# A nanobody against a phage tail assembly chaperone

The starting design was a 121-residue nanobody that lay with all three CDRs against a mostly helical surface of a tail assembly chaperone from the Caudoviricetes.

Target: MTEYAPMLPGFEAPKTGMSKLEQRCSQHLVMLQDLGLLKDQDQVMAQLVMDLAHAVALSAAAGKAAGTALAVKPLMEALDKLPKPATEDAFAKMMQEAGLVG

Starting nanobody: EVQLVESGGGLVQPGGSLRLSCAASGSTDSINRKAWYRQAPGKGRELVAGITSSGKTKYADSVKGRFTISRDNAKNTLYLQMNSLRPEDTAVYYCAFIQVFWGYPESIEYWGQGTLVTVSS

Predicted starting complex, target first:
Amino acid sequence: MTEYAPMLPGFEAPKTGMSKLEQRCSQHLVMLQDLGLLKDQDQVMAQLVMDLAHAVALSAAAGKAAGTALAVKPLMEALDKLPKPATEDAFAKMMQEAGLVG
Amino acid sequence: EVQLVESGGGLVQPGGSLRLSCAASGSTDSINRKAWYRQAPGKGRELVAGITSSGKTKYADSVKGRFTISRDNAKNTLYLQMNSLRPEDTAVYYCAFIQVFWGYPESIEYWGQGTLVTVSS
């Protein structure tokens, strides 16, 4: 096994340990980018989505229900502000698979 | 995680056709790029054709109009139809299922073992 340098500060996303929520959010953003829907003005919101998804994952893994709950609503609001694909079913399905339905 | 097995390679005359298949096993829910690469002797591995989760395709200039990438999501299988084959298409062809991440340069890549295509008279 190759020894690796320590993770860079501020970008310590786990390569193989990304939560399901983070993976689903990333997949959604990649899909929007592939469809040409993710404009320059959306870049900050897209980054916010990934940061919030990470925060939810960390809080949930630490058993911090209050921290988790505080991040979910801003995450849902950020997701809602992204461009929408042509089919509402694609967005709704992503929300279900990420565990945000309810 | 994901295991990939290519098939369909072989020896073919110039102008001939082959269809490569790549059967995937394991969970592919997170895969957002599927592609065929090739590596000719003494050369680096190069992209031949790719398809995104939204169905958008991309082809190397050298194969445009001759090769077609397609997928069957129900069978979890990726295909490469190769028509009008030329001697310079001779290479080992690799199937790749890739998860790219928005905002990160790193990806998770699953590779098959490769299937040899030889185009010769």

Residues are numbered sequentially along each chain, with no antibody scheme. All structures and outcomes here were computed, and none was measured.

In CDR1, the binder's D29 made a backbone hydrogen bond to target Q27, N32 rested on target V30, and R33 formed a salt bridge with target D34. T52 of CDR2 also leaned on that aspartate. In CDR3, V100 met target V30 and F101 met M18, in a target loop. W102 hydrogen-bonded through the backbone to target S26 and lay among the target's L29, L38, A46, Q47 and M50. Each new design was made by mutating the best one so far, the working design, and was compared with it.

## CDR3 and the neighbouring loops

W102T with Y104W was predicted to be severely damaging. The complex could no longer be modelled with confidence, so there were no new contacts to inspect. Y104 had made no consistent contact, whereas W102 had covered a broad, largely hydrophobic patch. Threonine is far too small to cover the same area, which is the likeliest explanation, although the two mutations were not separated.

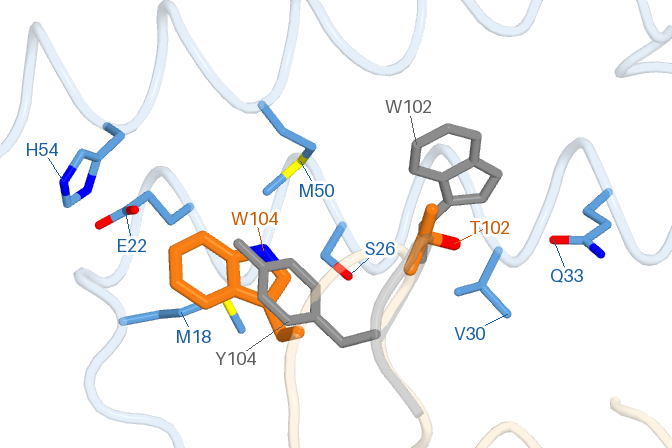
W102T and Y104W near target M18, S26, V30 and M50, with old side chains in gray, new ones in orange and target residues in blue. Here and below, any dashes link polar atoms that lie close in one sampled model; the text follows the consensus of the predictions, so the two can differ.

With D29E and F101W, predicted binding was reduced, again without a reliable placement of the nanobody. Both mutations enlarged an interface residue while keeping its character. Tryptophan may have been too bulky beside target M18, or the longer acid may have disturbed CDR1 near target Q27.

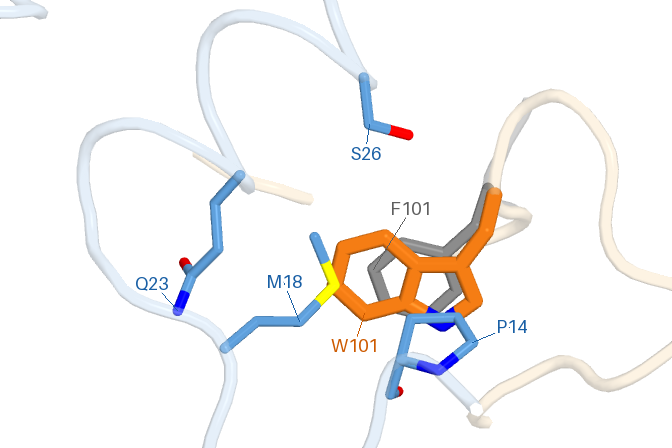
F101W beside target P14, M18, Q23 and S26.

P105R left predicted binding unchanged. Neither proline nor arginine engaged the target consistently from this CDR3 position. The nanobody shifted, and its K56 gained contact with target D34, including a hydrogen bond to the backbone, but this brought no net benefit. The starting design remained the working design.

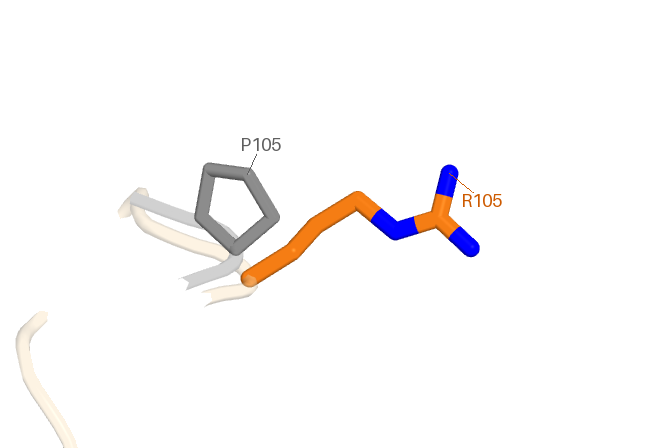
P105R, with no target residue close enough to be drawn.

T52L with W102Y gave a better predicted binder. Leucine lay against target D34, as threonine had. Tyrosine kept the backbone hydrogen bond to target S26 and the contacts with L29, L38 and A46. In a shifted pose it gave up target Q47 and M50 but added a hydrogen bond to Q43. A ring tipped with a hydroxyl plausibly suits a hydrophobic patch with a polar edge, though the leucine may also have contributed. Both mutations were carried forward.

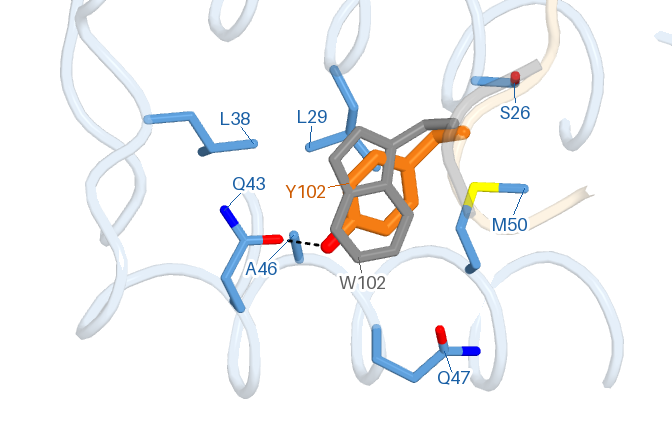
W102Y among target S26, L29, L38, Q43, A46 and M50, with the old binder laid onto the new pose.

## Along the CDR2 and CDR3 contacts

The design carrying N32T and S54L scored below the new working design. There, N32 had hydrogen-bonded to target Q27 as well as touching V30, and the shorter threonine kept only the V30 contact. Leucine at 54 reached target M31 in addition to L35, which serine had already touched. As the nanobody moved, its Y102 picked up target Q33 while its V100 came off target V30. The lost polar and nonpolar contacts may have outweighed anything the leucine offered.

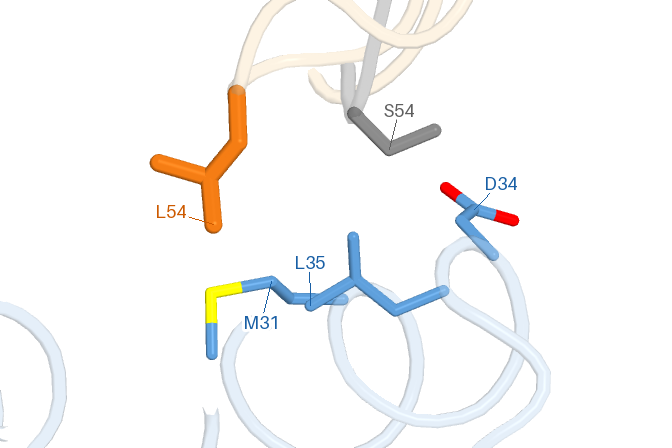
S54L facing target M31, D34 and L35.

F101L together with Y102W was predicted to be harmful. Leucine still touched target M18, and the restored tryptophan made broad contact with its old patch, but it did not hydrogen-bond to target Q43. The pose changed too, separating binder V100 from target V30 and binder Y104 from target M18. The result fitted a preference for tyrosine at 102, but the loss of the ring at 101 could equally have been responsible.

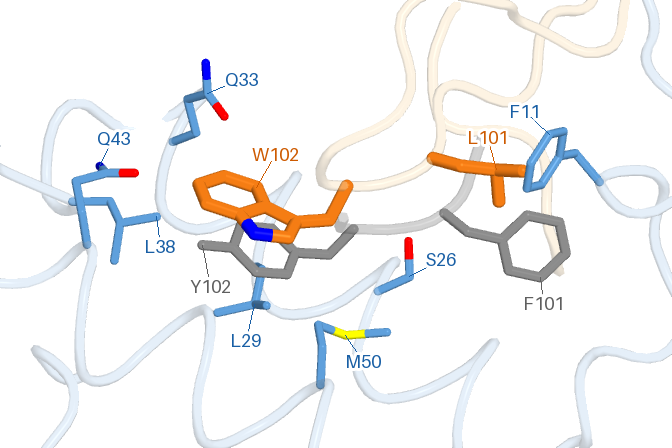
Y102W and F101L, with target S26, L29, Q33, L38, Q43 and M50 among the residues drawn.

S53R and E106G were predicted to be tolerated, with no gain, and were not kept. Serine at 53 had only grazed target D34, and after a shift in pose the arginine only grazed target Q27. Placing a positive charge near the aspartate did not produce a salt bridge. Position 106 had no lasting contact before or after.

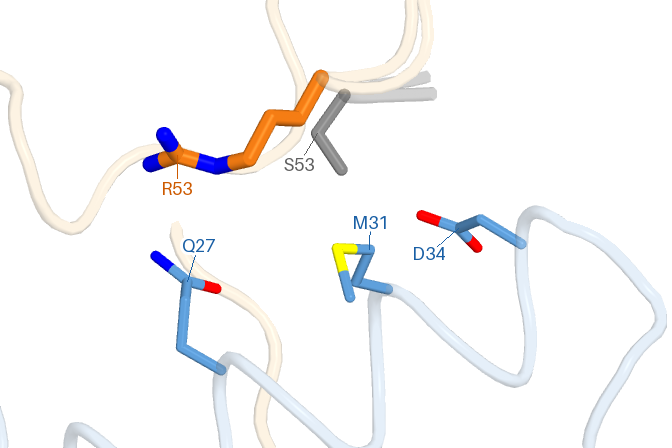
S53R near target Q27, M31 and D34.

## CDR1 and the helix bearing target Q27 and D34

Predicted binding fell sharply with R33G and E109T, and no dependable complex emerged. E109 had not been a regular part of the interface, whereas R33 had supplied the salt bridge to target D34. Glycine removes that charge and makes the backbone more flexible, so R33G was the more probable cause.

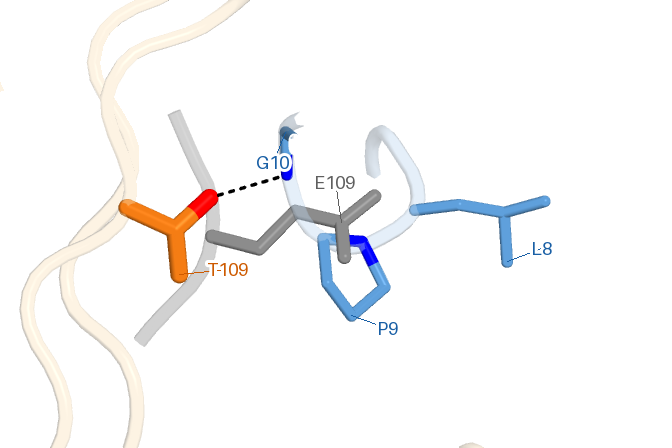
E109T, with target L8, P9 and G10.

S30G combined with E106F was predicted to be harmless but no improvement. The backbone hydrogen bond from binder position 30 to target Q27 faded to a marginal contact, while the shifted pose let binder D29 form a salt bridge with target R24. These changes may have offset each other. Phenylalanine at 106 found no stable partner, and neither mutation was retained.

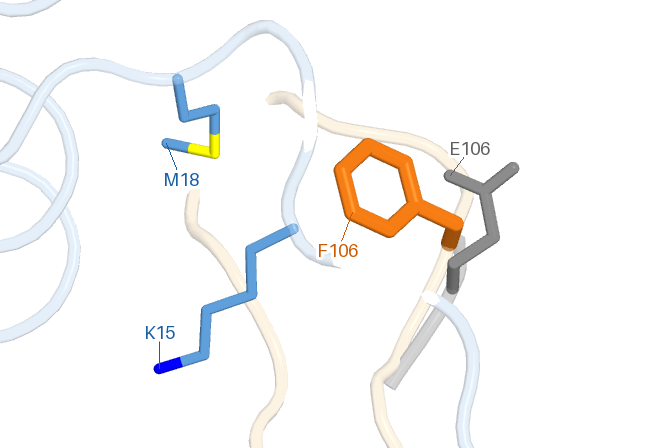
E106F, with target K15 and M18.

R33G, this time paired with S53D, made a poorer predicted binder whose position on the target was uncertain. The arginine that had paired with target D34 was gone, and an acid now occupied a position that had skimmed the same aspartate, where it could be repelled. Two unfavorable designs sharing R33G strengthened the case for the arginine without isolating it.

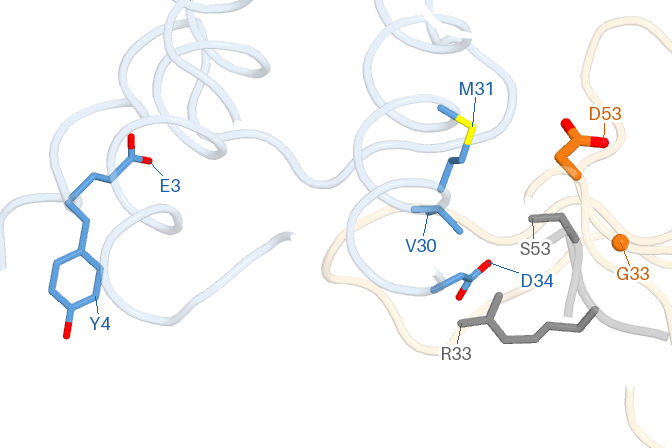
R33G and S53D near target V30, M31 and D34.

N32I with A35W scored far below the working design and yielded no trustworthy pose. Isoleucine cannot make the side-chain hydrogen bond that asparagine can offer target Q27. The binder's A35 had no regular target contact, but a tryptophan at the base of CDR1 might have crowded the nanobody's own structure. Either could account for the drop.

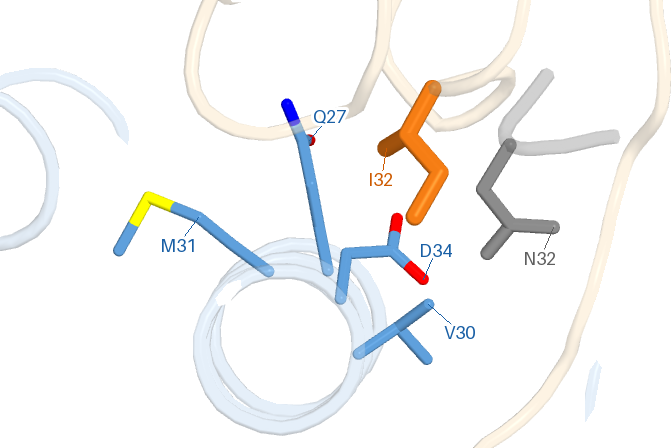
N32I beside target Q27, V30, M31 and D34.

R33K and Y102S together were predicted to be highly damaging, and the nanobody again had no well-defined placement. Lysine keeps the positive charge but lacks the flat guanidinium group that pairs so well with a carboxylate such as target D34. Serine keeps a hydroxyl but has neither the ring to cover target L29, L38 and A46 nor the length to reach Q43. Both sites may have been weakened at once.

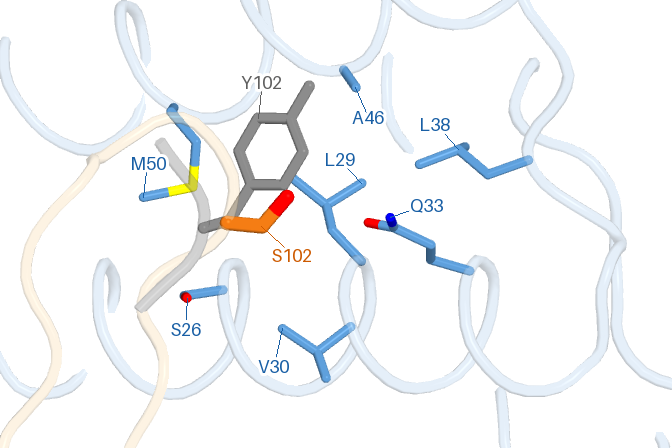
Y102S among target S26, L29, V30, L38, A46 and M50.

## The rim and centre of the interface

S30L with Y104R improved predicted binding. Leucine exchanged the backbone hydrogen bond to target Q27 for packing against Q23 and R24, whose side chains have nonpolar stretches that a leucine can cover. Arginine at 104 stayed against target M18, where the tyrosine had been. The pose adjusted, bringing binder D29 into a salt bridge with target R24, Q99 into a hydrogen bond with target Q23, and Y102 against target Q33. The D29 salt bridge had already appeared in the S30G design without a net gain, so it was probably not the whole explanation. Both mutations entered the working design, with their separate contributions unknown.

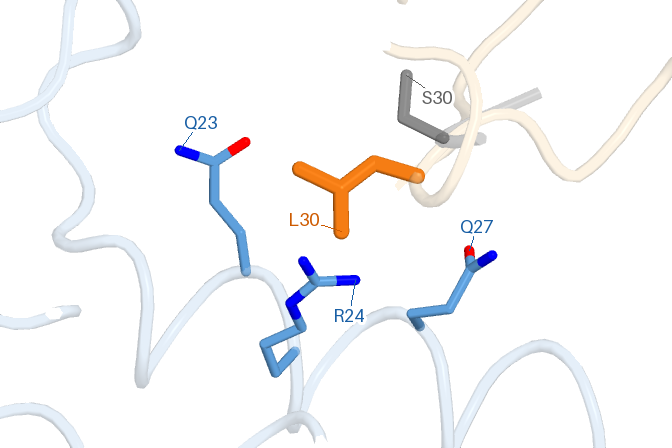
S30L next to target Q23, R24 and Q27.

S54V, made alone, was predicted to be advantageous and was kept. Serine had touched only target L35, whereas valine lay against M31, D34 and L35. A compact hydrophobic side chain seemed to fit well between the methionine and leucine. The earlier S54L had also reached M31, but it came with N32T, so that design could not establish whether leucine was too large.

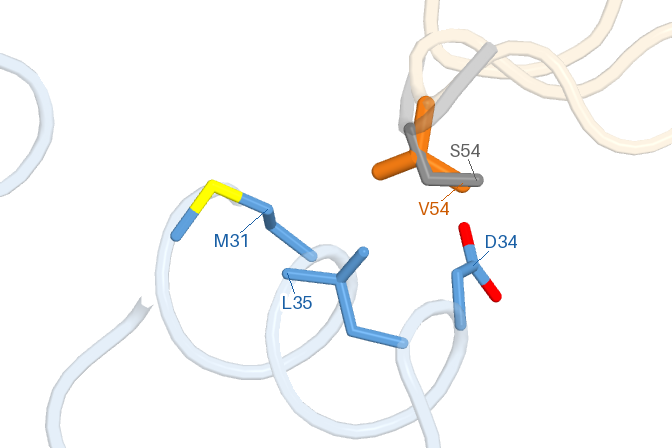
S54V against target M31, D34 and L35.

The combination of R33K and Y102I was a much poorer predicted binder. In the displaced pose, lysine made no sustained contact with the target, and the salt bridge to D34 was gone. Isoleucine preserved the backbone hydrogen bond to target S26 and touched L29 and V30, but lost Q33, L38, A46, M50 and the hydrogen bond to Q43. Positive charge at 33 and hydrophobicity at 102 were together insufficient, suggesting that shape and reach mattered as well.

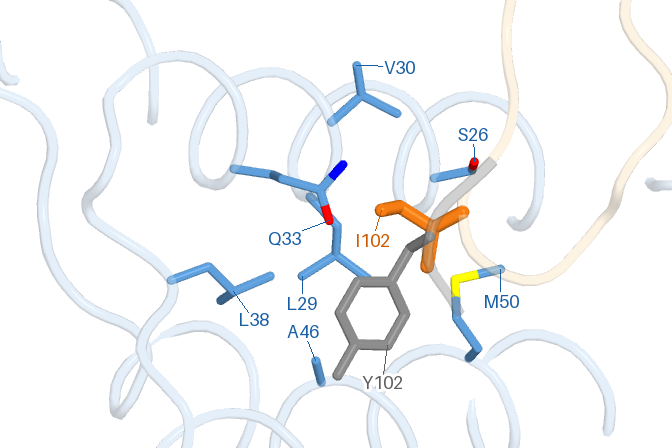
Y102I among target S26, L29, V30, Q33, L38, A46 and M50.

N32T with F101L reduced predicted binding. Threonine again kept target V30 and lost Q27, including the hydrogen bond. Phenylalanine had rested against target T16 and M18, but leucine only brushed M18 and S26. A new contact between binder Y102 and target S26 apparently did not compensate. Each mutation had now appeared in two unfavorable designs, though never alone.

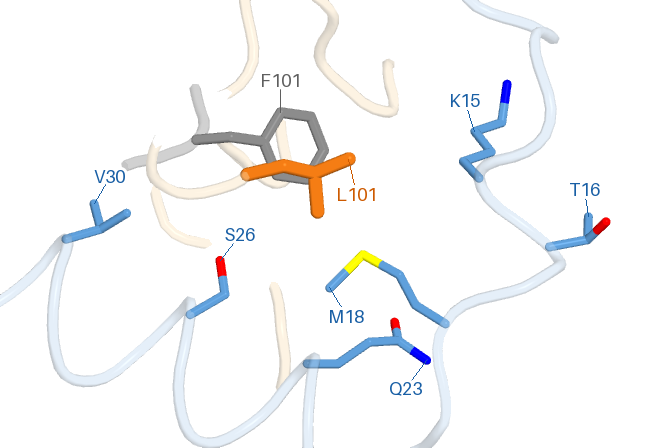
F101L near target T16, M18, Q23 and S26.

## What the target asks of a binder

The best design overall was the one completed by S54V, carrying S30L, T52L, S54V, W102Y and Y104R. It scored far above the start, although its interface was predicted with only moderate confidence.

Final nanobody: EVQLVESGGGLVQPGGSLRLSCAASGSTDLINRKAWYRQAPGKGRELVAGILSVGKTKYADSVKGRFTISRDNAKNTLYLQMNSLRPEDTAVYYCAFIQVFYGRPESIEYWGQGTLVTVSS

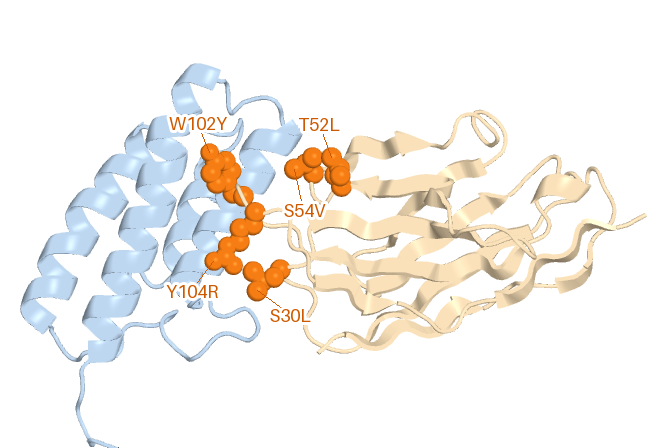
The whole final complex, with the target in pale blue, the binder in pale orange and side chains that differ from the start as orange spheres.

The predictions favored an interface built around binder positions 102 and 33. At 102 they favored a large aromatic residue covering target L29, L38, A46 and M50, with tyrosine able to hydrogen-bond to Q43 as well. At 33 they favored arginine, paired with target D34. Beside these, the best design kept asparagine at 32 for target Q27 and phenylalanine at 101 for target T16 and M18.

Around that centre, the models favored modest hydrophobic side chains. Valine at 54, against target M31 and L35, was the only gain traced to a single mutation. Leucines at 30 and 52 and arginine at 104 each arrived as half of an improving pair.

The predictions argued against small or aliphatic residues at 102, glycine or lysine at 33, and the replacements tried at 32 and 101, although all were tested alongside other mutations. Changes at 105 and 106, which stayed clear of the target, brought no predicted benefit.